Fitting antibody loops to a KTSC domain containing protein

The site on this KTSC domain containing protein posed a mixed chemical problem. Its strands and loops were rich in isoleucine, valine and tyrosine, but among them lay aspartate side chains and polar backbone groups. An antibody had to cover a greasy surface while compensating any polar groups it cut off from water.

Target sequence: MAHYAYLQNQIVVDIIVGKDENELIDGLDPETYYAIGTPYTVKRTSYNGRIRYNYAGIGYVYDSIRDAFIPPKCHDEAVIDEATCRWTCANSDHDVVFPE

Starting antibody Fv: VH: QVQLVQSGAEVKKPGSSVKVSCKVSGGNLLNFAVNWVRQAPGQGLEWMGRILTVAGLTNYAQKFQGRVTITADESTSTAYMELSSLRSEDTAVYYCARQDKSSGLDIWGQGTMVTVSS VL: DIQMTQSPSSLSASVGDRVTITCQASQDTIPLFNWYQHKPGKAPNLLISDAKYLETGVPSRFSGSGSGTHFTFTISSLQPEDIATYYCQHLDPLFGRTFGQGTKLEIK

Predicted starting complex, target first:
């Protein structure tokens, strides 16, 4: 099974569990199939973060240039770590908890 | 640990409005969606709507469209649900609940009883 | 909106029994069924997300299965503490969340 994020204006608004990415549904890949009848874009995500840098939580932004799910920025001065696509800042109380 | 703490019970007259608060502690309101669900006496659970504060996005159940307003105040880490034009059938326990990493509502507030009577 | 039909509306069973509750959605869109336990005087408690995934701390006697429009929740061996009302809930990305009517579970 695989996880899929629904995107509105590149923002994750819902997450579902569906078929594995290599399984066709009525001849369609799952990202195409699960988008049918909706105005949303659907992008596969991985609970363990093996694809697109991070598991897509609600409110994450899909960055199409990095091909990454990026958590919400905690404040304007936070700096993205390009290796993880996660924000860092001087105040560790602002850090988002990530699955291992 | 994330906790959702709601405002206290309210008694309201028909035609008035109620605004229930849901304070988030042990977490960041921007990192999840806050949903609102109610249960009238002897009835099942009924979803009312949600807010995703980071995007300023709200979604309302069709039944409540036009009567419910869900807002959030990032500075106080508090979400609000306001229901207007109250009727006796709006008597219910109102819950806020977190949606974080799945389609499920995994952390719930304690509930707020709202009684609408003449 | 999506209509949810949950059955049975009430159920009485003995400790140790296998209990089955079903939910059917009015449309075949996405297998997004969650199951909640709601005990009197407490907030609802999420048991199973996305049809079959047990939430942290939920006993293994609880399980969920199904696809399409038909979903099943099972308690393999009923315990006294399982007295509650159980709700299924469907998520539609367009129309939001719809709860089933609930199943009130009692011990004989």
């Amino acid at each position: 099974m695989a996880h899929y994020a629904y995107l509105q204006n590149q923002i994750v608004v819902d997450i579902i569990v569906g078929k594995d990415e290599n399984e066709l549904i009525d001849g369609l890949d799952p990202e195409t199939y699960y988008a049918i009848g909706t105005p949303y874009t659907v992008k596969r995500t991985s609970y363990n973060g093996r694809i697109r840098y991070n598991y897509a939580g609600i409110g994450y932004v899909y960055d199409s240039i990095r091909d990454a799910f990026i958590p919400p920025k905690c404040h304007d001065e936070a700096v993205i770590d390009e290796a993880t696509c996660r924000w860092t800042c001087a105040n560790s109380d602002h850090d988002v908890v990530f699955p291992e | 640990q994330v906790q959702l703490v709601q405002s206290g019970a309210e008694v309201k007259k028909p035609g008035s409005s109620v605004k229930v608060s849901c304070k988030v502690s042990g977490g960041n309101l921007l990192n999840f969606a806050v949903n609102w669900v109610r249960q009238a006496p002897g009835q099942g659970l009924e979803w009312m709507g949600r807010i995703l504060t980071v995007a300023g996005l709200t979604n309302y159940a069709q039944k409540f469209q036009g009567r419910v307003t869900i807002t959030a105040d990032e500075s106080t880490s508090t979400a609000y649900m306001e229901l207007s034009s109250l009727r006796s059938e709006d008597t219910a326990v109102y819950y806020c609940a977190r949606q974080d990493k799945s389609s499920g509502l995994d952390i719930w507030g304690q509930g707020t009883m709202v009684t609408v009577s003449s | 909106d999506i209509q949810m039909t949950q059955s049975p509306s009430s159920l009485s069973a003995s400790v140790g029994d296998r209990v089955t509750i079903t939910c059917q959605a009015s449309q075949d869109t996405i297998p997004l069924f969650n199951w909640y336990q709601h005990k009197p005087g407490k907030a609802p408690n999420l048991l199973i997300s996305d049809a079959k995934y047990l939430e942290t701390g939920v006993p293994s006697r609880f399980s969920g299965s199904g696809s399409g429009t038909h979903f099943t929740f099972t308690i393999s061996s009923l315990q006294p503490e399982d007295i509650a009302t159980y709700y299924c809930q469907h998520l539609d990305p367009l129309f939001g969340r719809t709860f089933g009517q609930g199943t009130k579970l009692e011990i004989k």

Residues are numbered sequentially along each chain, not by an antibody convention. All structures and outcomes were computed, and none was tested by experiment. Each design was built on the best one so far, called the reference, and a substitution was carried forward only if it improved on that reference.

The first design made light-chain P31G in CDR-L1, where the proline had no steady target contact. Predicted affinity worsened sharply, and the antibody could no longer be placed reliably on the target. Proline restricts the backbone whereas glycine frees it, so Pro31 may have held the loop in shape.

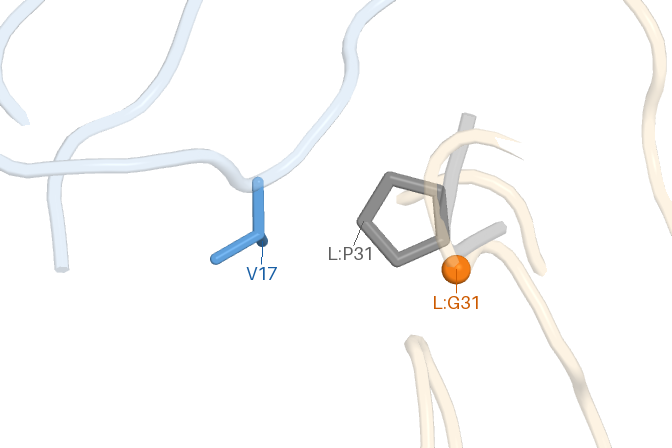
Light-chain P31G with target Val17, showing the old side chain in gray, the new one in orange and the target in blue. Throughout, dashed lines are the polar contacts of just the one model drawn; some don't hold up in repeat predictions, and the text doesn't count them.

Light-chain D50G removed a CDR-L2 side chain that rested against target Val17. This made no real difference to modelled complex formation. Gly50 only grazed target Met1 and Val17, and a few contacts elsewhere lapsed, suggesting that the aspartate contributed little overall.

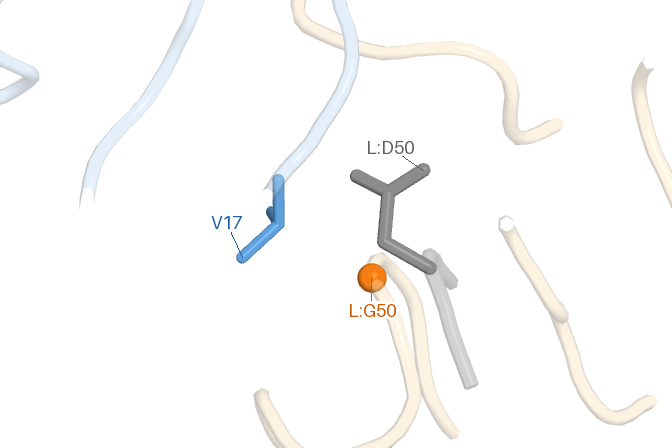
Light-chain D50G with target Val17.

In CDR-L3, light-chain L91Q replaced a leucine lying against target Asp14. The design was expected to bind about as tightly as the reference. Gln91 hydrogen-bonded to Asp14, but heavy-chain Arg50 lost its salt bridge to that residue, so one polar interaction may have offset the other.

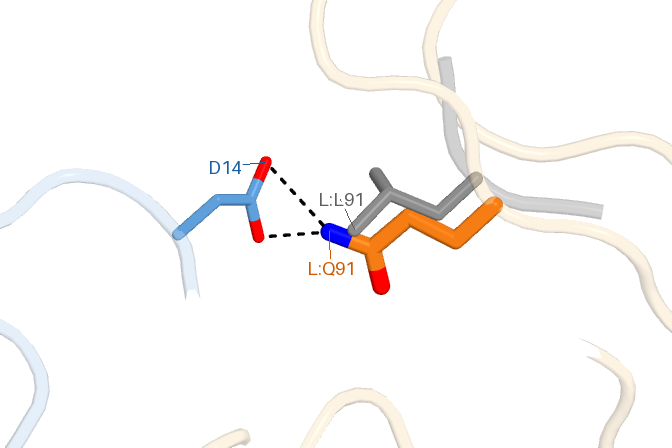
Light-chain L91Q with target Asp14.

Heavy-chain A33Y enlarged a CDR-H1 alanine that just brushed target Ile58. The predicted interaction lost strength. Tyr33 found no steady partner and the antibody shifted, giving up contacts with target Val17, Tyr55 and Gly59. The ring was probably too large for the original arrangement.

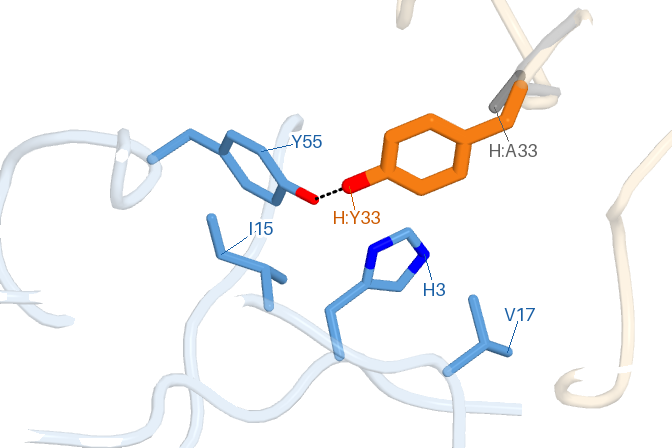
Heavy-chain A33Y, with the old binder laid onto the new pose, and target His3, Ile15, Val17 and Tyr55.

Heavy-chain K101V changed a CDR-H3 lysine that packed against target Tyr55 and hydrogen-bonded to it through its own backbone. Computed affinity fell. Val101 kept neither contact and only skimmed target Ile15 and Ile58, perhaps a cost of its shorter reach in this reference.

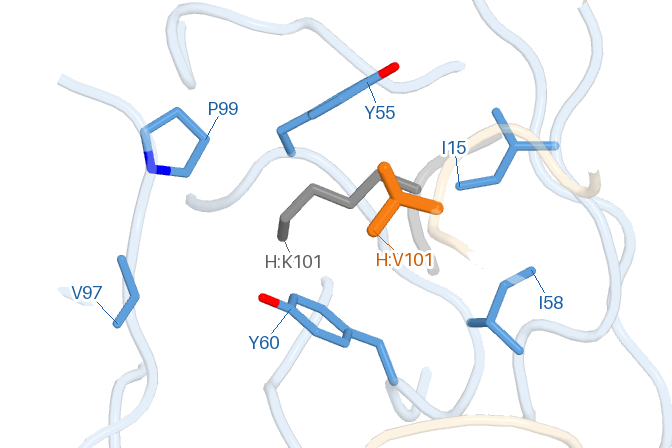
Heavy-chain K101V with target Ile15, Tyr55, Ile58 and Tyr60.

Heavy-chain L52V shortened a CDR-H2 leucine that lay on target Ile58 and Gly59. The consequence for modelled complex formation was a gain, and this design became the reference. Val52 packed against target Val13 and Ile58, although light-chain Leu91 lost its contact with target Asp14. The compact side chain may have fitted better between the two hydrophobic residues.

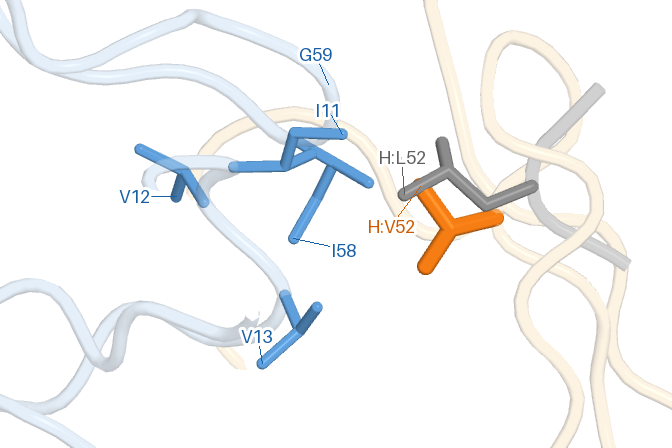
Heavy-chain L52V with target Val13, Ile58 and Gly59.

Heavy-chain V52W then put tryptophan in place of the valine touching target Val13 and Ile58. This antibody was predicted to bind far less tightly, and no dependable binding geometry emerged. With valine ahead of both leucine and tryptophan, limited space was the likely explanation.

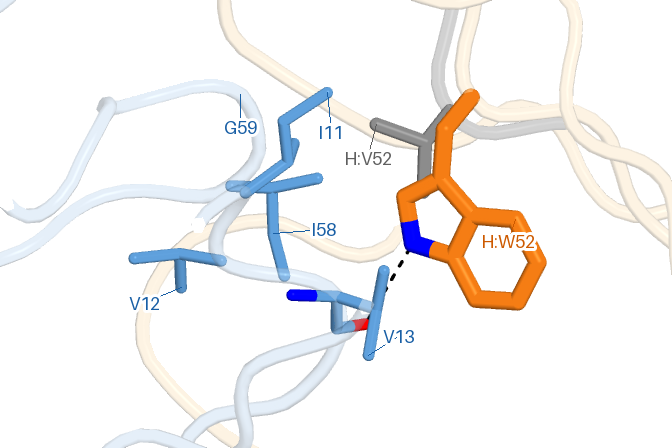
Heavy-chain V52W with target Val13, Ile58 and Gly59.

Heavy-chain R50T replaced a CDR-H2 arginine that formed a salt bridge with target Asp14 and a hydrogen bond to the Val13 backbone. The computed interaction roughly kept its strength. Thr50 made no lasting contact, so the contacts alone did not explain this tolerance. Charged pairs can contribute little once the cost of shedding water is paid.

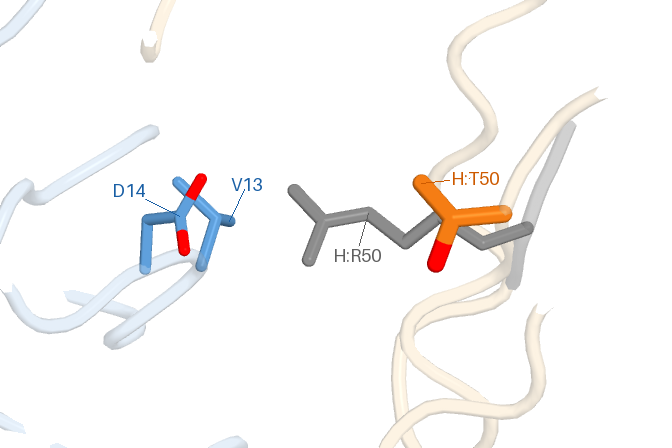
Heavy-chain R50T with target Val13 and Asp14.

Heavy-chain K101V came up again, now alongside Val52, with the lysine holding target Tyr55 as before and also hydrogen-bonding to Tyr60. Predicted affinity was maintained. Val101 barely reached target Ile15 and Tyr55, but target Asp14 gained packing from light-chain Leu91 and a salt bridge from light-chain Arg97. These may have compensated, illustrating how a substitution's effect can depend on its background.

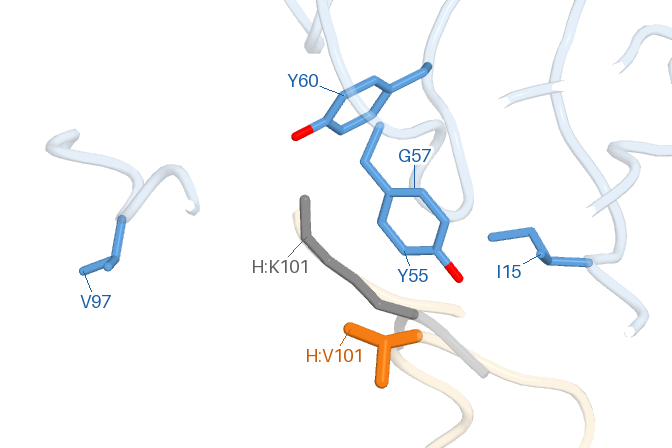
Heavy-chain K101V with target Ile15, Tyr55, Gly57 and Tyr60.

Light-chain D50Y placed an aromatic ring where aspartate met target Val17. Modelled complex formation was essentially unchanged. Tyr50 covered target Ile15, Ile16 and Val17 and hydrogen-bonded to the Ile15 backbone, while heavy-chain Gln99 and Ser103 gained hydrogen bonds to the same strand. Why the richer contacts brought no advantage was unclear.

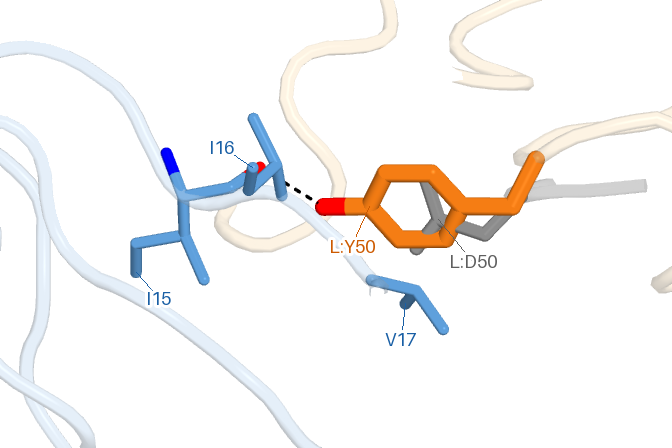
Light-chain D50Y with target Ile15, Ile16 and Val17.

Light-chain D50E lengthened the same aspartate beside target Val17 while preserving its charge. The design was expected to bind about as tightly as the reference. Glu50 still leaned on Val17. Since glycine, tyrosine and glutamate were all tolerated, neither size nor charge seemed decisive here.

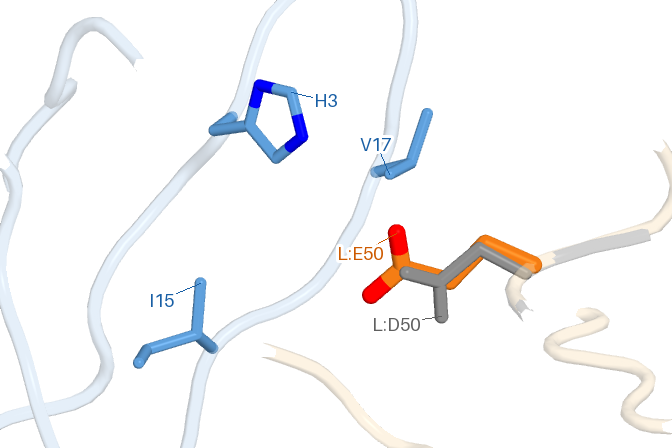
Light-chain D50E with target His3, Ile15 and Val17.

Light-chain L32N exchanged a CDR-L1 leucine resting on target Ile16 for a polar amide. The predicted interaction gained strength, and Asn32 joined heavy-chain Val52 in the reference. It kept the Ile16 contact and added a hydrogen bond to the backbone of target Val17, against which light-chain Pro31 now packed. Asparagine probably suited this strand because it could satisfy a backbone group while still covering a nonpolar neighbor.

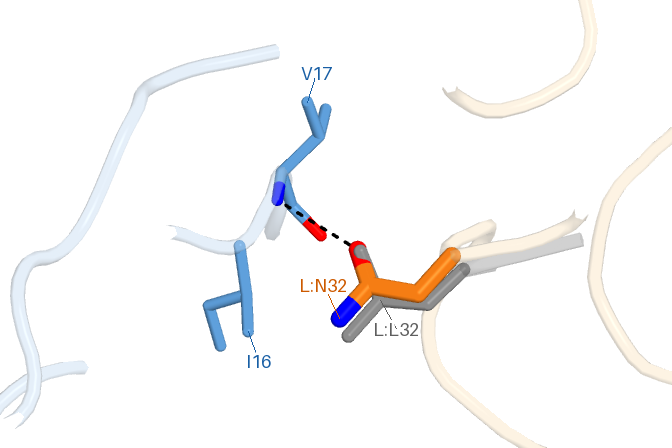
Light-chain L32N with target Ile16 and Val17.

Heavy-chain A33R introduced a long, charged side chain where alanine lightly touched target Ile58. Computed affinity dropped steeply, leaving no trustworthy pose to inspect. Together with the tyrosine result, this suggested that the position had little room for bulk, whether aromatic or charged.

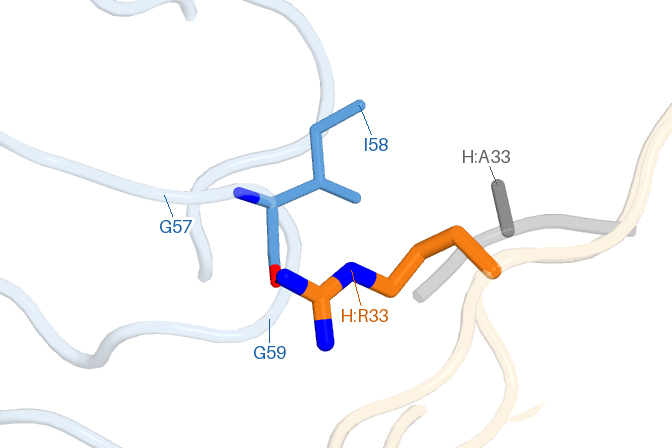
Heavy-chain A33R with target Gly57, Ile58 and Gly59.

Light-chain P93F replaced a CDR-L3 proline that sat against target Tyr6. Modelled complex formation improved, and the substitution was carried into the reference. Phe93 lay on target Gly37 and Thr38. In the heavy chain, Asn31 and Leu57 gained packing with target Pro72 and Val13, respectively, and the Ala55 backbone hydrogen-bonded to target Gln8, while some packing on target Ile58 and Gly59 disappeared. The benefit may have come both from the ring covering the target loop and from this wider resettling.

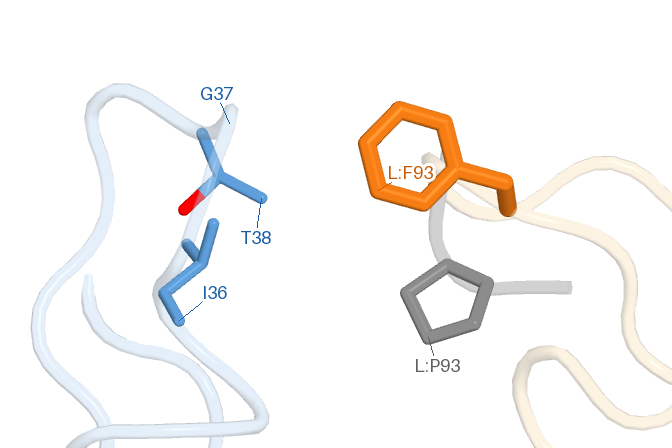
Light-chain P93F, with the old binder laid onto the new pose, and target Ile36, Gly37 and Thr38.

Heavy-chain K101Y altered the lysine that engaged target Tyr55 and Tyr60. Following this substitution, the antibody was predicted to bind about as tightly as before. Tyr101 preserved those interactions, spread over target Ala56, Gly57 and Pro99, and hydrogen-bonded to the target Val97 backbone. Light-chain Phe93 lost its contact with target Gly37, which may have offset the additions.

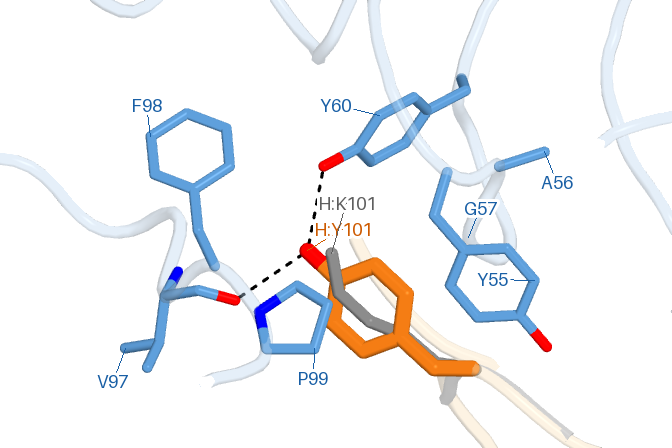
Heavy-chain K101Y with target Tyr55, Tyr60, Val97 and Pro99.

Heavy-chain D100Q neutralized a CDR-H3 aspartate whose backbone hydrogen-bonded to that of target Ile58. The modelled interaction stayed about as strong as the reference. Gln100 retained the bond, and light-chain Ile30 picked up contacts with target Val17 and Gly18. A bond between backbones plausibly depended little on this side chain.

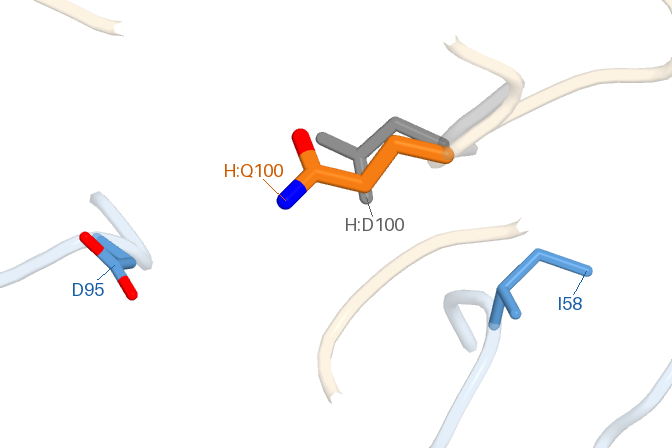
Heavy-chain D100Q with target Ile58 and Asp95.

Heavy-chain V54T swapped a methyl group for a hydroxyl on a CDR-H2 residue that by now only brushed target Ile11 and Gly59. Predicted affinity worsened. Thr54 packed against Gly59 and heavy-chain Val52 regained target Ile58, but light-chain Asn32 and Leu91 lost packing on target Val17 and Ile16, respectively. Those losses, or an unpartnered hydroxyl in nonpolar surroundings, could have been responsible.

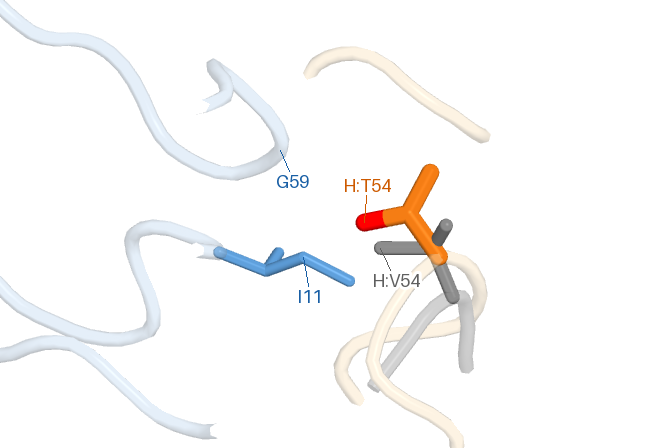
Heavy-chain V54T with target Ile11 and Gly59.

Heavy-chain F32Y added a hydroxyl to a CDR-H1 ring in slight contact with target Ile58. The result for computed complex formation was a loss. Tyr32 still only grazed Ile58, and heavy-chain Gln99 regained packing there, but light-chain Phe93 left target Gly37 and Thr38. The damage therefore seemed indirect.

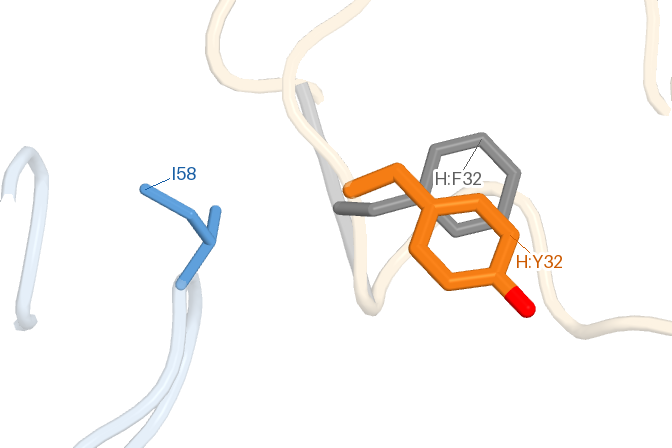
Heavy-chain F32Y with target Ile58.

The best design overall combined heavy-chain L52V with light-chain L32N/P93F. It was predicted to bind far better than the starting antibody, and its interface was modelled with confidence.

Final sequence: VH: QVQLVQSGAEVKKPGSSVKVSCKVSGGNLLNFAVNWVRQAPGQGLEWMGRIVTVAGLTNYAQKFQGRVTITADESTSTAYMELSSLRSEDTAVYYCARQDKSSGLDIWGQGTMVTVSS VL: DIQMTQSPSSLSASVGDRVTITCQASQDTIPNFNWYQHKPGKAPNLLISDAKYLETGVPSRFSGSGSGTHFTFTISSLQPEDIATYYCQHLDFLFGRTFGQGTKLEIK

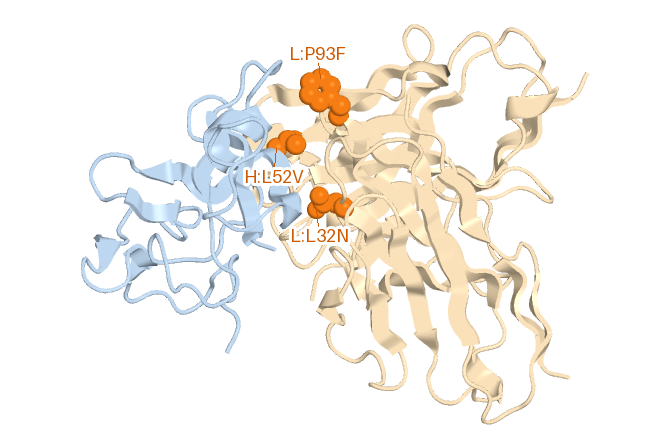
The whole final complex, with the target in pale blue, the antibody in pale orange and the side chains of heavy-chain L52V and light-chain L32N/P93F as orange spheres.

The predictions favored a binder that followed the target strand from Val13 to Val17 with both packing and hydrogen bonds. That meant a compact hydrophobic residue at heavy-chain position 52 against target Val13, and a small amide at light-chain position 32 reaching the target Val17 backbone. Beyond the strand, they favored an aromatic ring at light-chain position 93 over target Gly37 and Thr38.

Around these positions, light-chain Leu94 and Phe95 covered target Tyr40, while heavy-chain Arg50 and Gln99 and light-chain Arg97 gave target Asp14 polar partners, though Arg50 was replaceable when tested. Heavy-chain positions 100 and 101 supplied backbone hydrogen bonds to target Ile58 and Tyr55, with lysine or tyrosine at 101 a safer choice than valine. Light-chain position 50 accepted varied chemistry without benefit. The predictions argued against bulk at heavy-chain positions 33 and 52, added hydroxyls at heavy-chain positions 32 and 54, and glycine in place of light-chain Pro31.